# Exploring a minibinder's interface with a DUF3574 protein

The target is a bacterial DUF3574 domain-containing protein.

Target sequence: MSLDRFALITVLAAMLTACAPMHGTGCASGEQALVHDSLFFGTGKPRGGVVTPAEWAEFLKGTVTPRFPQGLTVSPASGQWRGADGAIVQEASQVLQLIHPDDTASESAVQELVAAYKAQFQQEAVLRVKAMACVSF

Starting minibinder: EPERVELEVNDKVKVVGFRIEPGRYNVELVEYDDEGNVVHVKIVAKNVPEEELEEVMEKAAEEYKKEQ

Predicted starting complex, target first:
Amino acid sequence: MSLDRFALITVLAAMLTACAPMHGTGCASGEQALVHDSLFFGTGKPRGGVVTPAEWAEFLKGTVTPRFPQGLTVSPASGQWRGADGAIVQEASQVLQLIHPDDTASESAVQELVAAYKAQFQQEAVLRVKAMACVSF
Amino acid sequence: EPERVELEVNDKVKVVGFRIEPGRYNVELVEYDDEGNVVHVKIVAKNVPEEELEEVMEKAAEEYKKEQ
Repeated sequence: MSLDRFALITVLAAMLTACAPMHGTGCASGEQALVHDSLFFGTGKPRGGVVTPAEWAEFLKGTVTPRFPQGLTVSPASGQWRGADGAIVQEASQVLQLIHPDDTASESAVQELVAAYKAQFQQEAVLRVKAMACVSF
Repeated sequence: EPERVELEVNDKVKVVGFRIEPGRYNVELVEYDDEGNVVHVKIVAKNVPEEELEEVMEKAAEEYKKEQ
């Protein structure tokens, strides 16, 4: 038995397998399990034109912020996807990031602002990516 | 002052007032499908003073019913 070399290898292997501990929700101590919603809003309008910066600002102020006053992040982006006719469409887009509880009220609020955007700007779809996240402040 | 006020019109439609700033509300009509998912939202009124909120919401509900 190579005691000192075997013991050193065993200690190093144990240290290498140590990951950050996760509590029952999959989050580390000091973190909260919350929903991360990423919403991708295309700004091209079906009959021509775009959702203008003023229209976007009004949508944020009147529809989004009242539902998520605790915080939100918006960033401009460039989107690309295959349209209904099979052609690739490119357009400026807006990405909305939300962090909220996993509850019915928050889910309904997200669905409401998406439905409002679609109706107001004649959009057929808004890409929504919803995931559980471990959050700290 | 409440952040959100709801008036049920029927099983699938609500009128909702929500606060955009202290004492000021926007009013929407919200429609749901059979599974409870939101399928349509219409802005009914903007920047409504708190003291007028109930009257505006009730009028929106009555107007919806007349269109049905």

All structures and binding effects here are computed rather than measured, so treat them as informed guesses.

## Design 1

The binder takes two replacements, Ile20 to Val and Asn37 to Leu. Ile20, on strand 2, rests against target Pro66, while loop residue Asn37 hydrogen-bonds to target Gln111.

The pair seems strongly unfavorable to predicted binding, so the starting design remains the current lead. Val20 touches target Gly62 instead, and Leu37 loses the hydrogen bond, though binder Tyr32 gains one to target Glu112. Either replacement could be responsible.

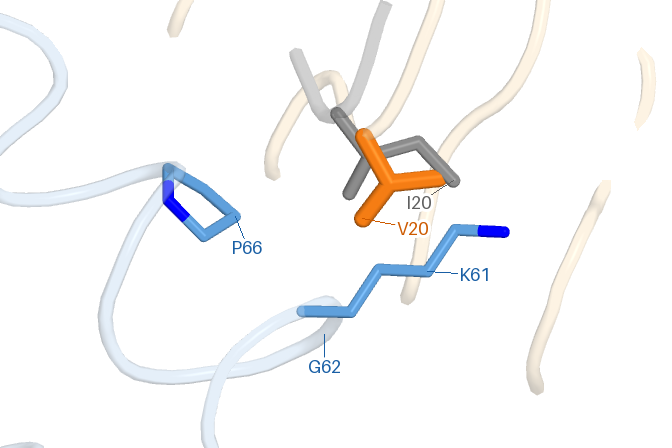
Ile20 to Val, with the old side chain gray, the new one orange, and target Lys61, Gly62 and Pro66 blue. The close-ups each come from a single predicted structure, whose polar contacts are dashed; the text counts only contacts that most of the models share.

## Design 2

Binder Glu28, on strand 3, forms a salt bridge with target Arg67. Changing Glu28 to Trp registers as sharply affinity-reducing in the prediction.

The ring lies against target Thr63, Arg67, Glu112 and Ala116, but the salt bridge goes, as does binder Asn26's hydrogen bond to the target's Gly62 backbone. Broad contact probably cannot repay those polar losses.

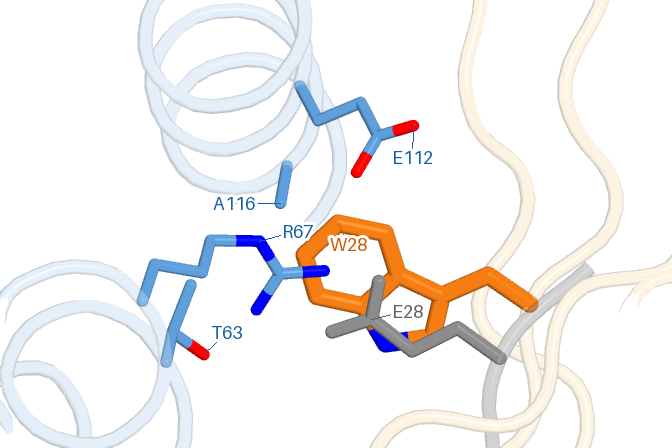
Glu28 to Trp, with target Thr63, Arg67, Glu112 and Ala116.

## Design 3

Next come Arg4 to Glu and Lys46 to Gln. Binder Arg4, on strand 1, forms a salt bridge with target Glu112 despite sitting near the target's positive Arg67. Binder Lys46, on strand 4, pairs with target Glu58.

The takeaway is that modelled binding deteriorates badly. Glu4 finds no stable partner and Gln46 only grazes target Gln120. Losing the original salt bridges likely outweighs a new one between binder Glu21 and target Lys61.

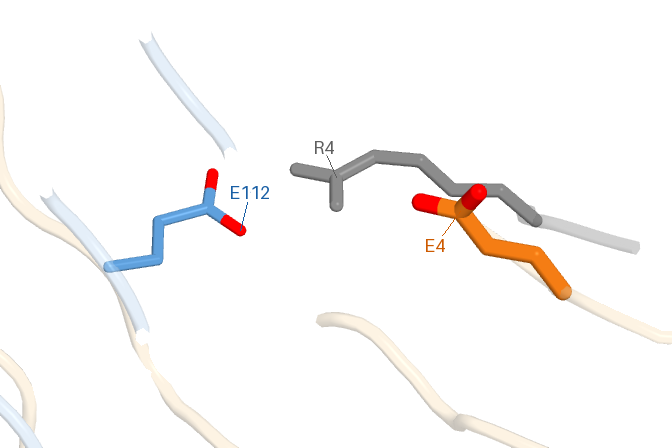
Arg4 to Glu, with target Glu112.

## Design 4

Glu28 to Asp shortens the binder's acidic partner for target Arg67 by one carbon. Predicted affinity goes up, and this design becomes the current lead.

Asp28 keeps the salt bridge, and binder Ile20 now leans on target Gly62. A shorter acid has less flexibility to give up on binding, which may make the same pairing cheaper.

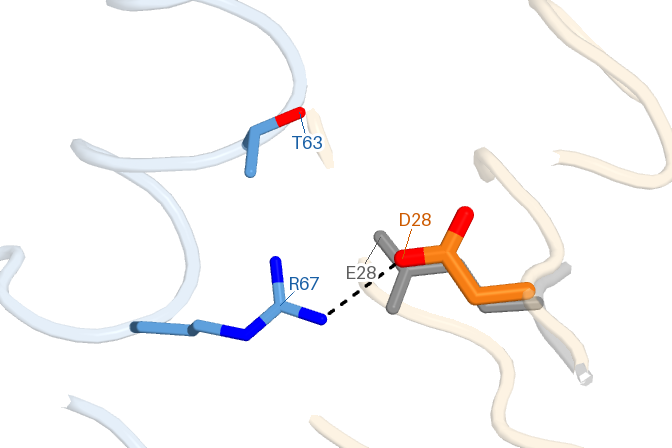
Glu28 to Asp, beside target Thr63 and Arg67.

## Design 5

Tyr32 to Phe removes a hydroxyl from a binder residue on strand 3 that only brushes target Glu112. Placed in the current lead, it seems inconsequential for predicted binding and is not kept.

Phe32 has no lasting target contact, suggesting that the hydroxyl contributes little here.

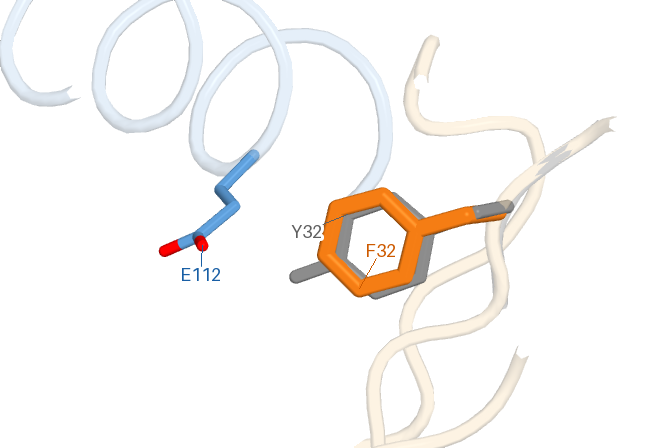
Tyr32 to Phe, with target Glu112.

## Design 6

Binder Val41, on strand 4, sits against Glu112, Ala115 and Ala116 of a target helix. Val41 to Ile comes out as strongly affinity-reducing in the model.

Ile41 keeps the same neighbors, and binder Tyr32 even gains a hydrogen bond to target Glu112, so the contacts alone do not explain the drop. Perhaps the extra carbon crowds a close fit.

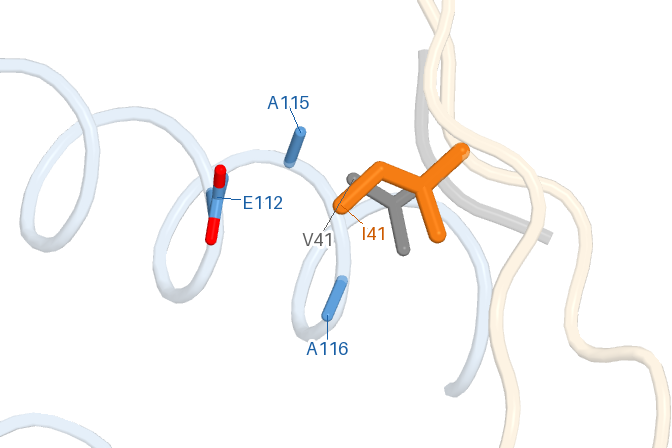
Val41 to Ile, with target Glu112, Ala115 and Ala116.

## Design 7

Phe18 to Arg changes a binder residue on strand 2 whose ring rests on target Pro66 and Arg67. The upshot is that predicted binding deteriorates severely.

The binder can no longer be placed reliably, leaving its new contacts uncertain. Putting a positive charge beside target Arg67, in place of a hydrophobic surface, is a plausible cause.

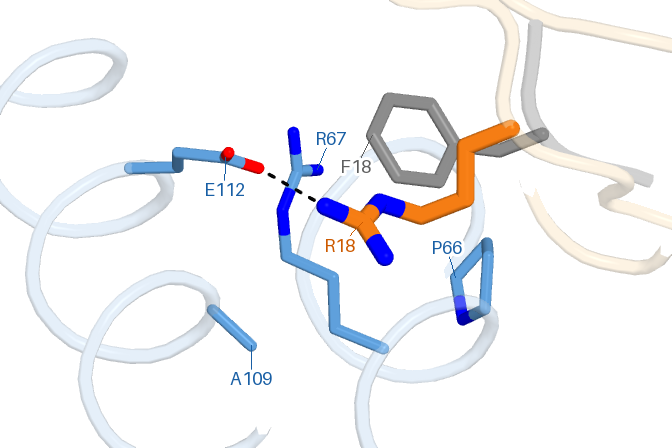
Phe18 to Arg, with target Pro66, Arg67, Ala109 and Glu112.

## Design 8

Asp28 to Glu restores the binder's longer partner for target Arg67, while Val41 to Thr adds a hydroxyl facing target Glu112, Ala115 and Ala116. Predicted affinity goes down.

Glu28 keeps the salt bridge, and Thr41 touches target Glu112 and hydrogen-bonds to the Ala116 backbone. However, binder Asn26 and Lys46 lose their links to target Gly62 and Glu58. Undoing design 4 could explain the decline, so threonine's own effect is unclear.

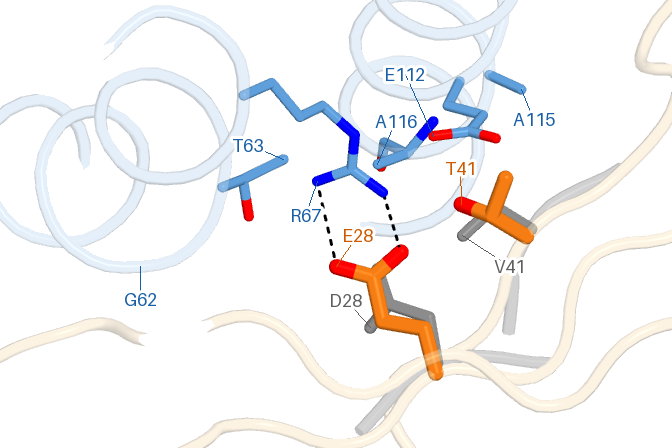
Val41 to Thr and Asp28 to Glu, with target residues including Arg67, Glu112 and Ala116.

## Design 9

This design combines Ile20 to Thr with Val41 to Leu. Binder Ile20 touches target Gly62, and Val41 meets target Glu112, Ala115 and Ala116.

The combination appears unfavorable to computed binding. Both positions keep their partners, and binder Lys46 gains a hydrogen bond to target Gln120, but binder Val30 loses contact with target Glu112. Leucine's bulk may disturb the fit, though Thr20 could share the blame.

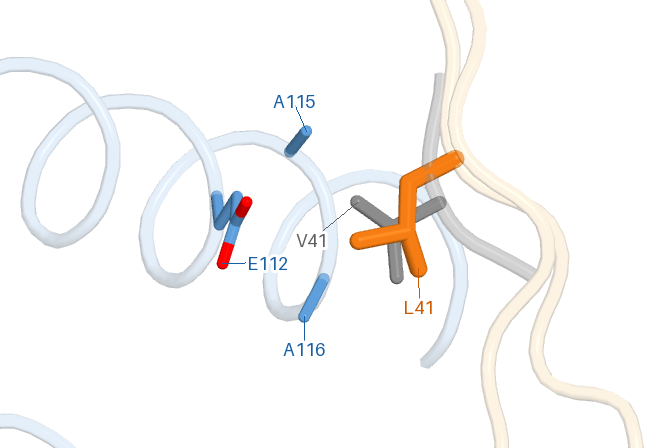
Val41 to Leu, with target Glu112, Ala115 and Ala116.

## Design 10

Arg4 to Lys alters the binder's salt-bridge partner for target Glu112, and Val41 to Met lengthens the side chain against target Glu112, Ala115 and Ala116. The prediction marks the pair as heavily affinity-reducing.

Lys4 makes no persistent contact, Met41 retains only target Ala116, and binder Lys46 parts from target Glu58. Positive charge alone may not substitute for arginine's reach, although the two effects cannot be separated.

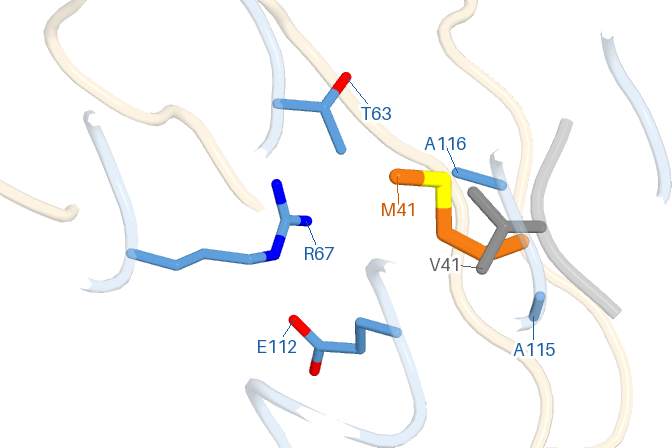
Val41 to Met, with target Thr63, Arg67, Glu112, Ala115 and Ala116.

## Design 11

Phe18 to Leu trades the binder's ring against target Pro66 and Arg67 for a smaller, branched side chain. Here's the takeaway: predicted binding improves, and Leu18 joins Asp28 in the current lead.

Leucine touches the same target residues, so no new partner explains the gain. It may simply fit this surface more comfortably while staying hydrophobic.

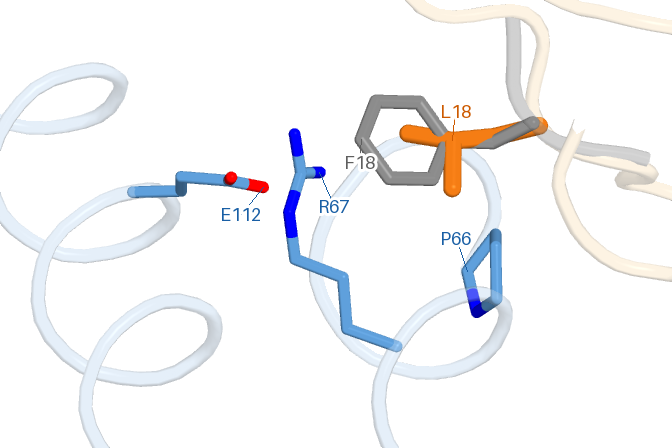
Phe18 to Leu, with target Pro66, Arg67 and Glu112.

## Design 12

The replacements are Arg19 to Val and Lys46 to His. Binder Arg19 skims target Pro66, and Lys46 forms its salt bridge with target Glu58. Predicted affinity for this variant falls.

Val19 stays marginal, and His46 hardly reaches the target glutamate. Histidine is shorter and mostly uncharged, making the lost bridge a likely cause, though Val19 may contribute.

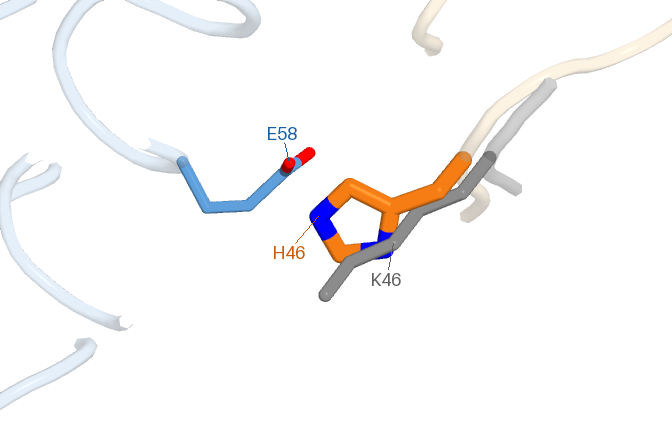
Lys46 to His, with target Glu58.

## Design 13

Binder loop residue Val38 nestles against target Gln111 and Glu112, and its backbone hydrogen-bonds to Gln111. Val38 to Leu looks highly unfavorable to modelled binding.

Leu38 extends its contact to target Ala115, but the backbone bond disappears, along with binder Asn37's bond to target Gln111. The longer side chain probably displaces the loop.

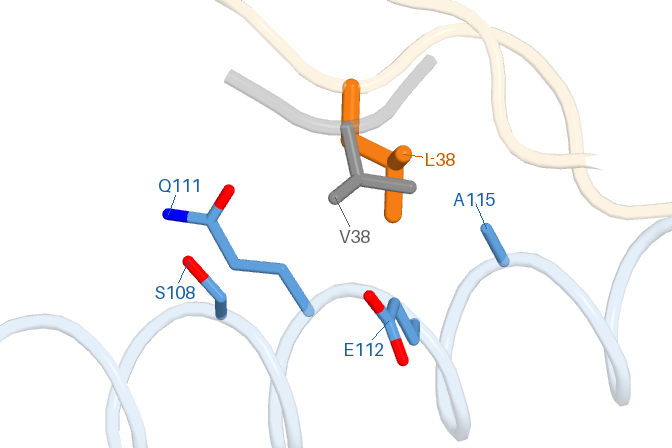
Val38 to Leu, with target Ser108, Gln111, Glu112 and Ala115.

## Design 14

Val38 to Thr swaps a methyl for a hydroxyl where the binder meets target Gln111 and Glu112. It rates as affinity-neutral in the prediction, and valine stays.

Thr38 preserves those contacts and the backbone hydrogen bond. Threonine shares valine's size and branching, so shape seems to matter more than polarity here.

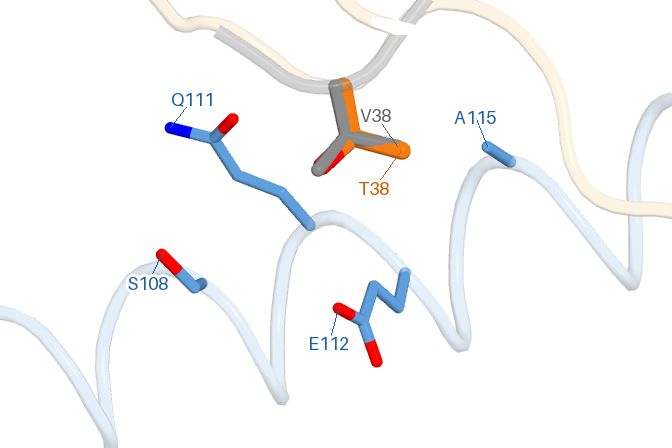
Val38 to Thr, with target Ser108, Gln111, Glu112 and Ala115.

## Design 15

Ile20 to Tyr puts an aromatic ring where the binder touches target Gly62. The result is that expected binding deteriorates.

Tyr20 reaches target Lys61 as well, while binder Val41 loses touch with target Glu112. Accommodating the ring may tilt the binder away from contacts elsewhere.

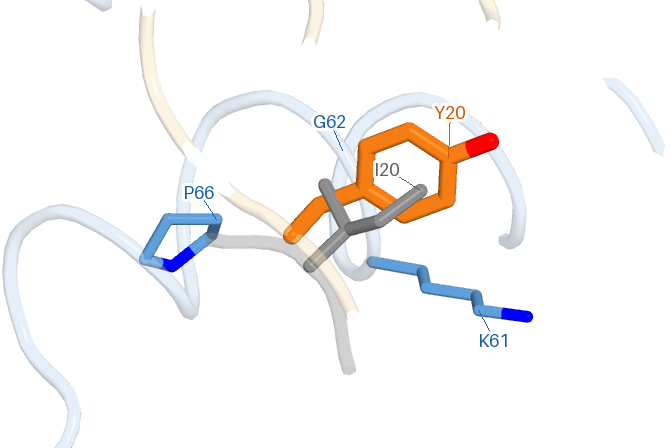
Ile20 to Tyr, with target Lys61, Gly62 and Pro66.

## Design 16

Leu18 to Glu places an acid at the binder's contact with target Pro66 and Arg67. Predicted affinity drops steeply.

Glu18 still touches both, but forms no salt bridge and lies near the target's negative Glu112. Binder Val41 also loses that glutamate, while Ile43 picks up target Gln120. Repulsion probably contributes, and with arginine also faring poorly, position 18 appears to suit a nonpolar side chain.

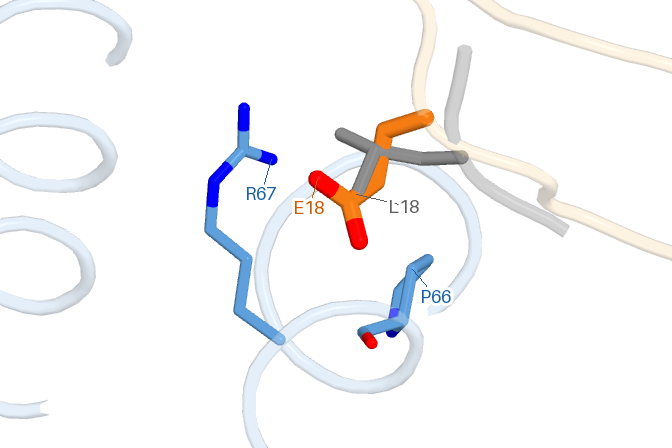
Leu18 to Glu, with target Pro66 and Arg67.

## Design 17

Glu3 to Gln arrives with Val41 to Ala. Binder Glu3, in a loop, only grazes target Pro69, while Val41 lies against target Glu112, Ala115 and Ala116.

The pair seems favorable to predicted binding, and both replacements enter the current lead. Gln3 hydrogen-bonds to the target's Pro66 backbone and rests on Pro69, while Ala41 retains target Glu112 and Ala116. Glutamine can donate a hydrogen bond where charged glutamate cannot, and alanine may ease crowding, but neither can be credited alone.

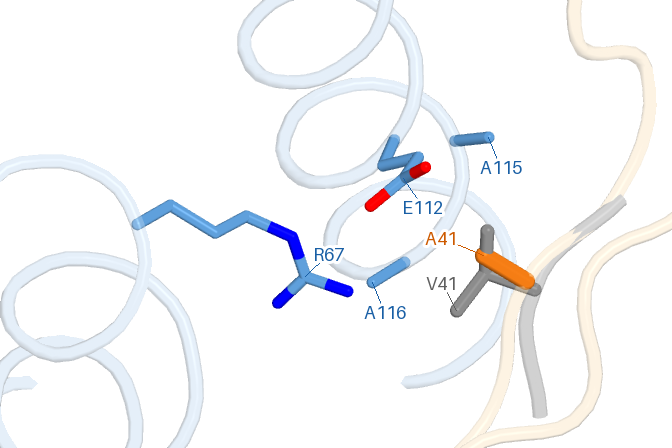
Val41 to Ala, with target Arg67, Glu112, Ala115 and Ala116.

## Design 18

Arg19 to Lys keeps the charge on a binder residue that scarcely meets target Pro66. The computed verdict is affinity-neutral, so arginine stays.

Lys19 makes equally faint contact, which probably explains the indifference.

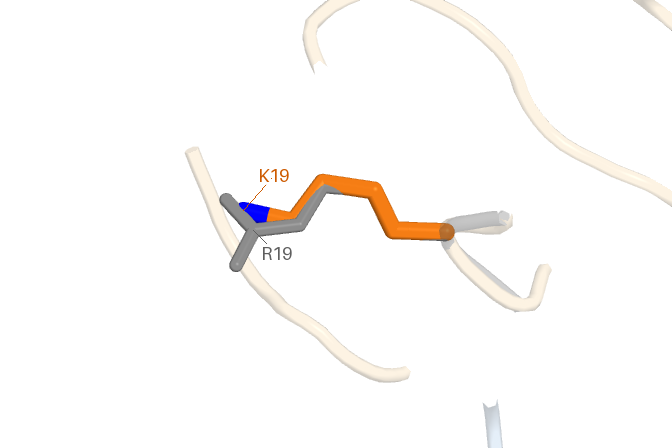
Arg19 to Lys, with no target residue close enough to draw.

## Design 19

Asn37 to Ser shortens the binder loop residue that hydrogen-bonds to target Gln111. Predicted binding holds steady, and the current lead is unchanged.

Ser37 only brushes that glutamine, suggesting that the hydrogen bond is dispensable.

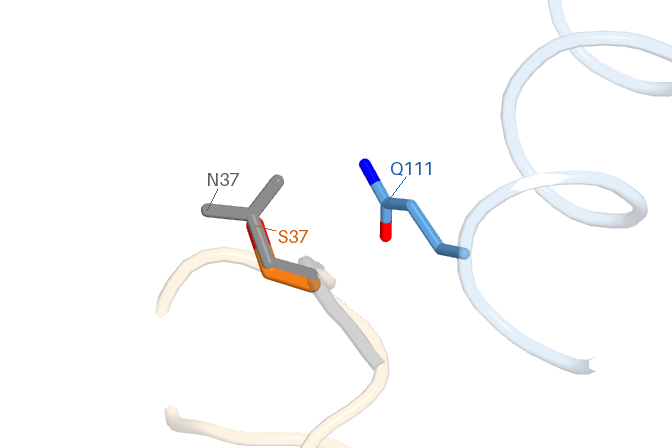
Asn37 to Ser, with target Gln111.

## What this target wants from a binder

The best overall is design 17, carrying Glu3 to Gln, Phe18 to Leu, Glu28 to Asp and Val41 to Ala. It is predicted to bind far better than the start, with a confidently modelled interface.

Final sequence: EPQRVELEVNDKVKVVGLRIEPGRYNVDLVEYDDEGNVVHAKIVAKNVPEEELEEVMEKAAEEYKKEQ

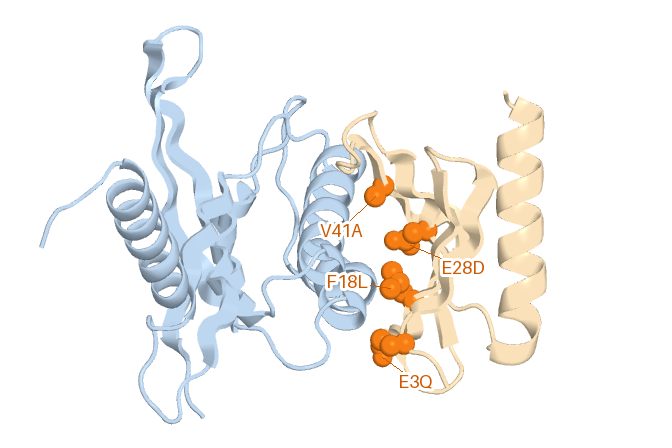
The final complex, with the target pale blue, the binder pale orange and side chains that differ from the start as orange spheres.

The predictions favor a binder that lays compact side chains against the target's helices and complements their charges. Target Arg67 pairs best with a short acid, binder Asp28, and target Glu112 with binder Arg4, although that arginine is only ever replaced alongside another residue. At binder position 18, over target Pro66 and Arg67, hydrophobic leucine is preferred and either charge fares badly.

Small Ala41 on the binder is favored together with Gln3, which reaches the target's Pro66 backbone. Binder position 38 suits valine or threonine, which preserve the backbone hydrogen bond to target Gln111. Binder Ile20 and Asn26 hold target Gly62, and binder Val30 adds contact with target Glu112. Modest replacements at binder positions 19, 32 and 37 matter little.

Above all, the predictions discourage extra bulk. Designs that enlarge binder positions 20, 28, 38 or 41 all lose ground, even when the new side chain touches more of the target.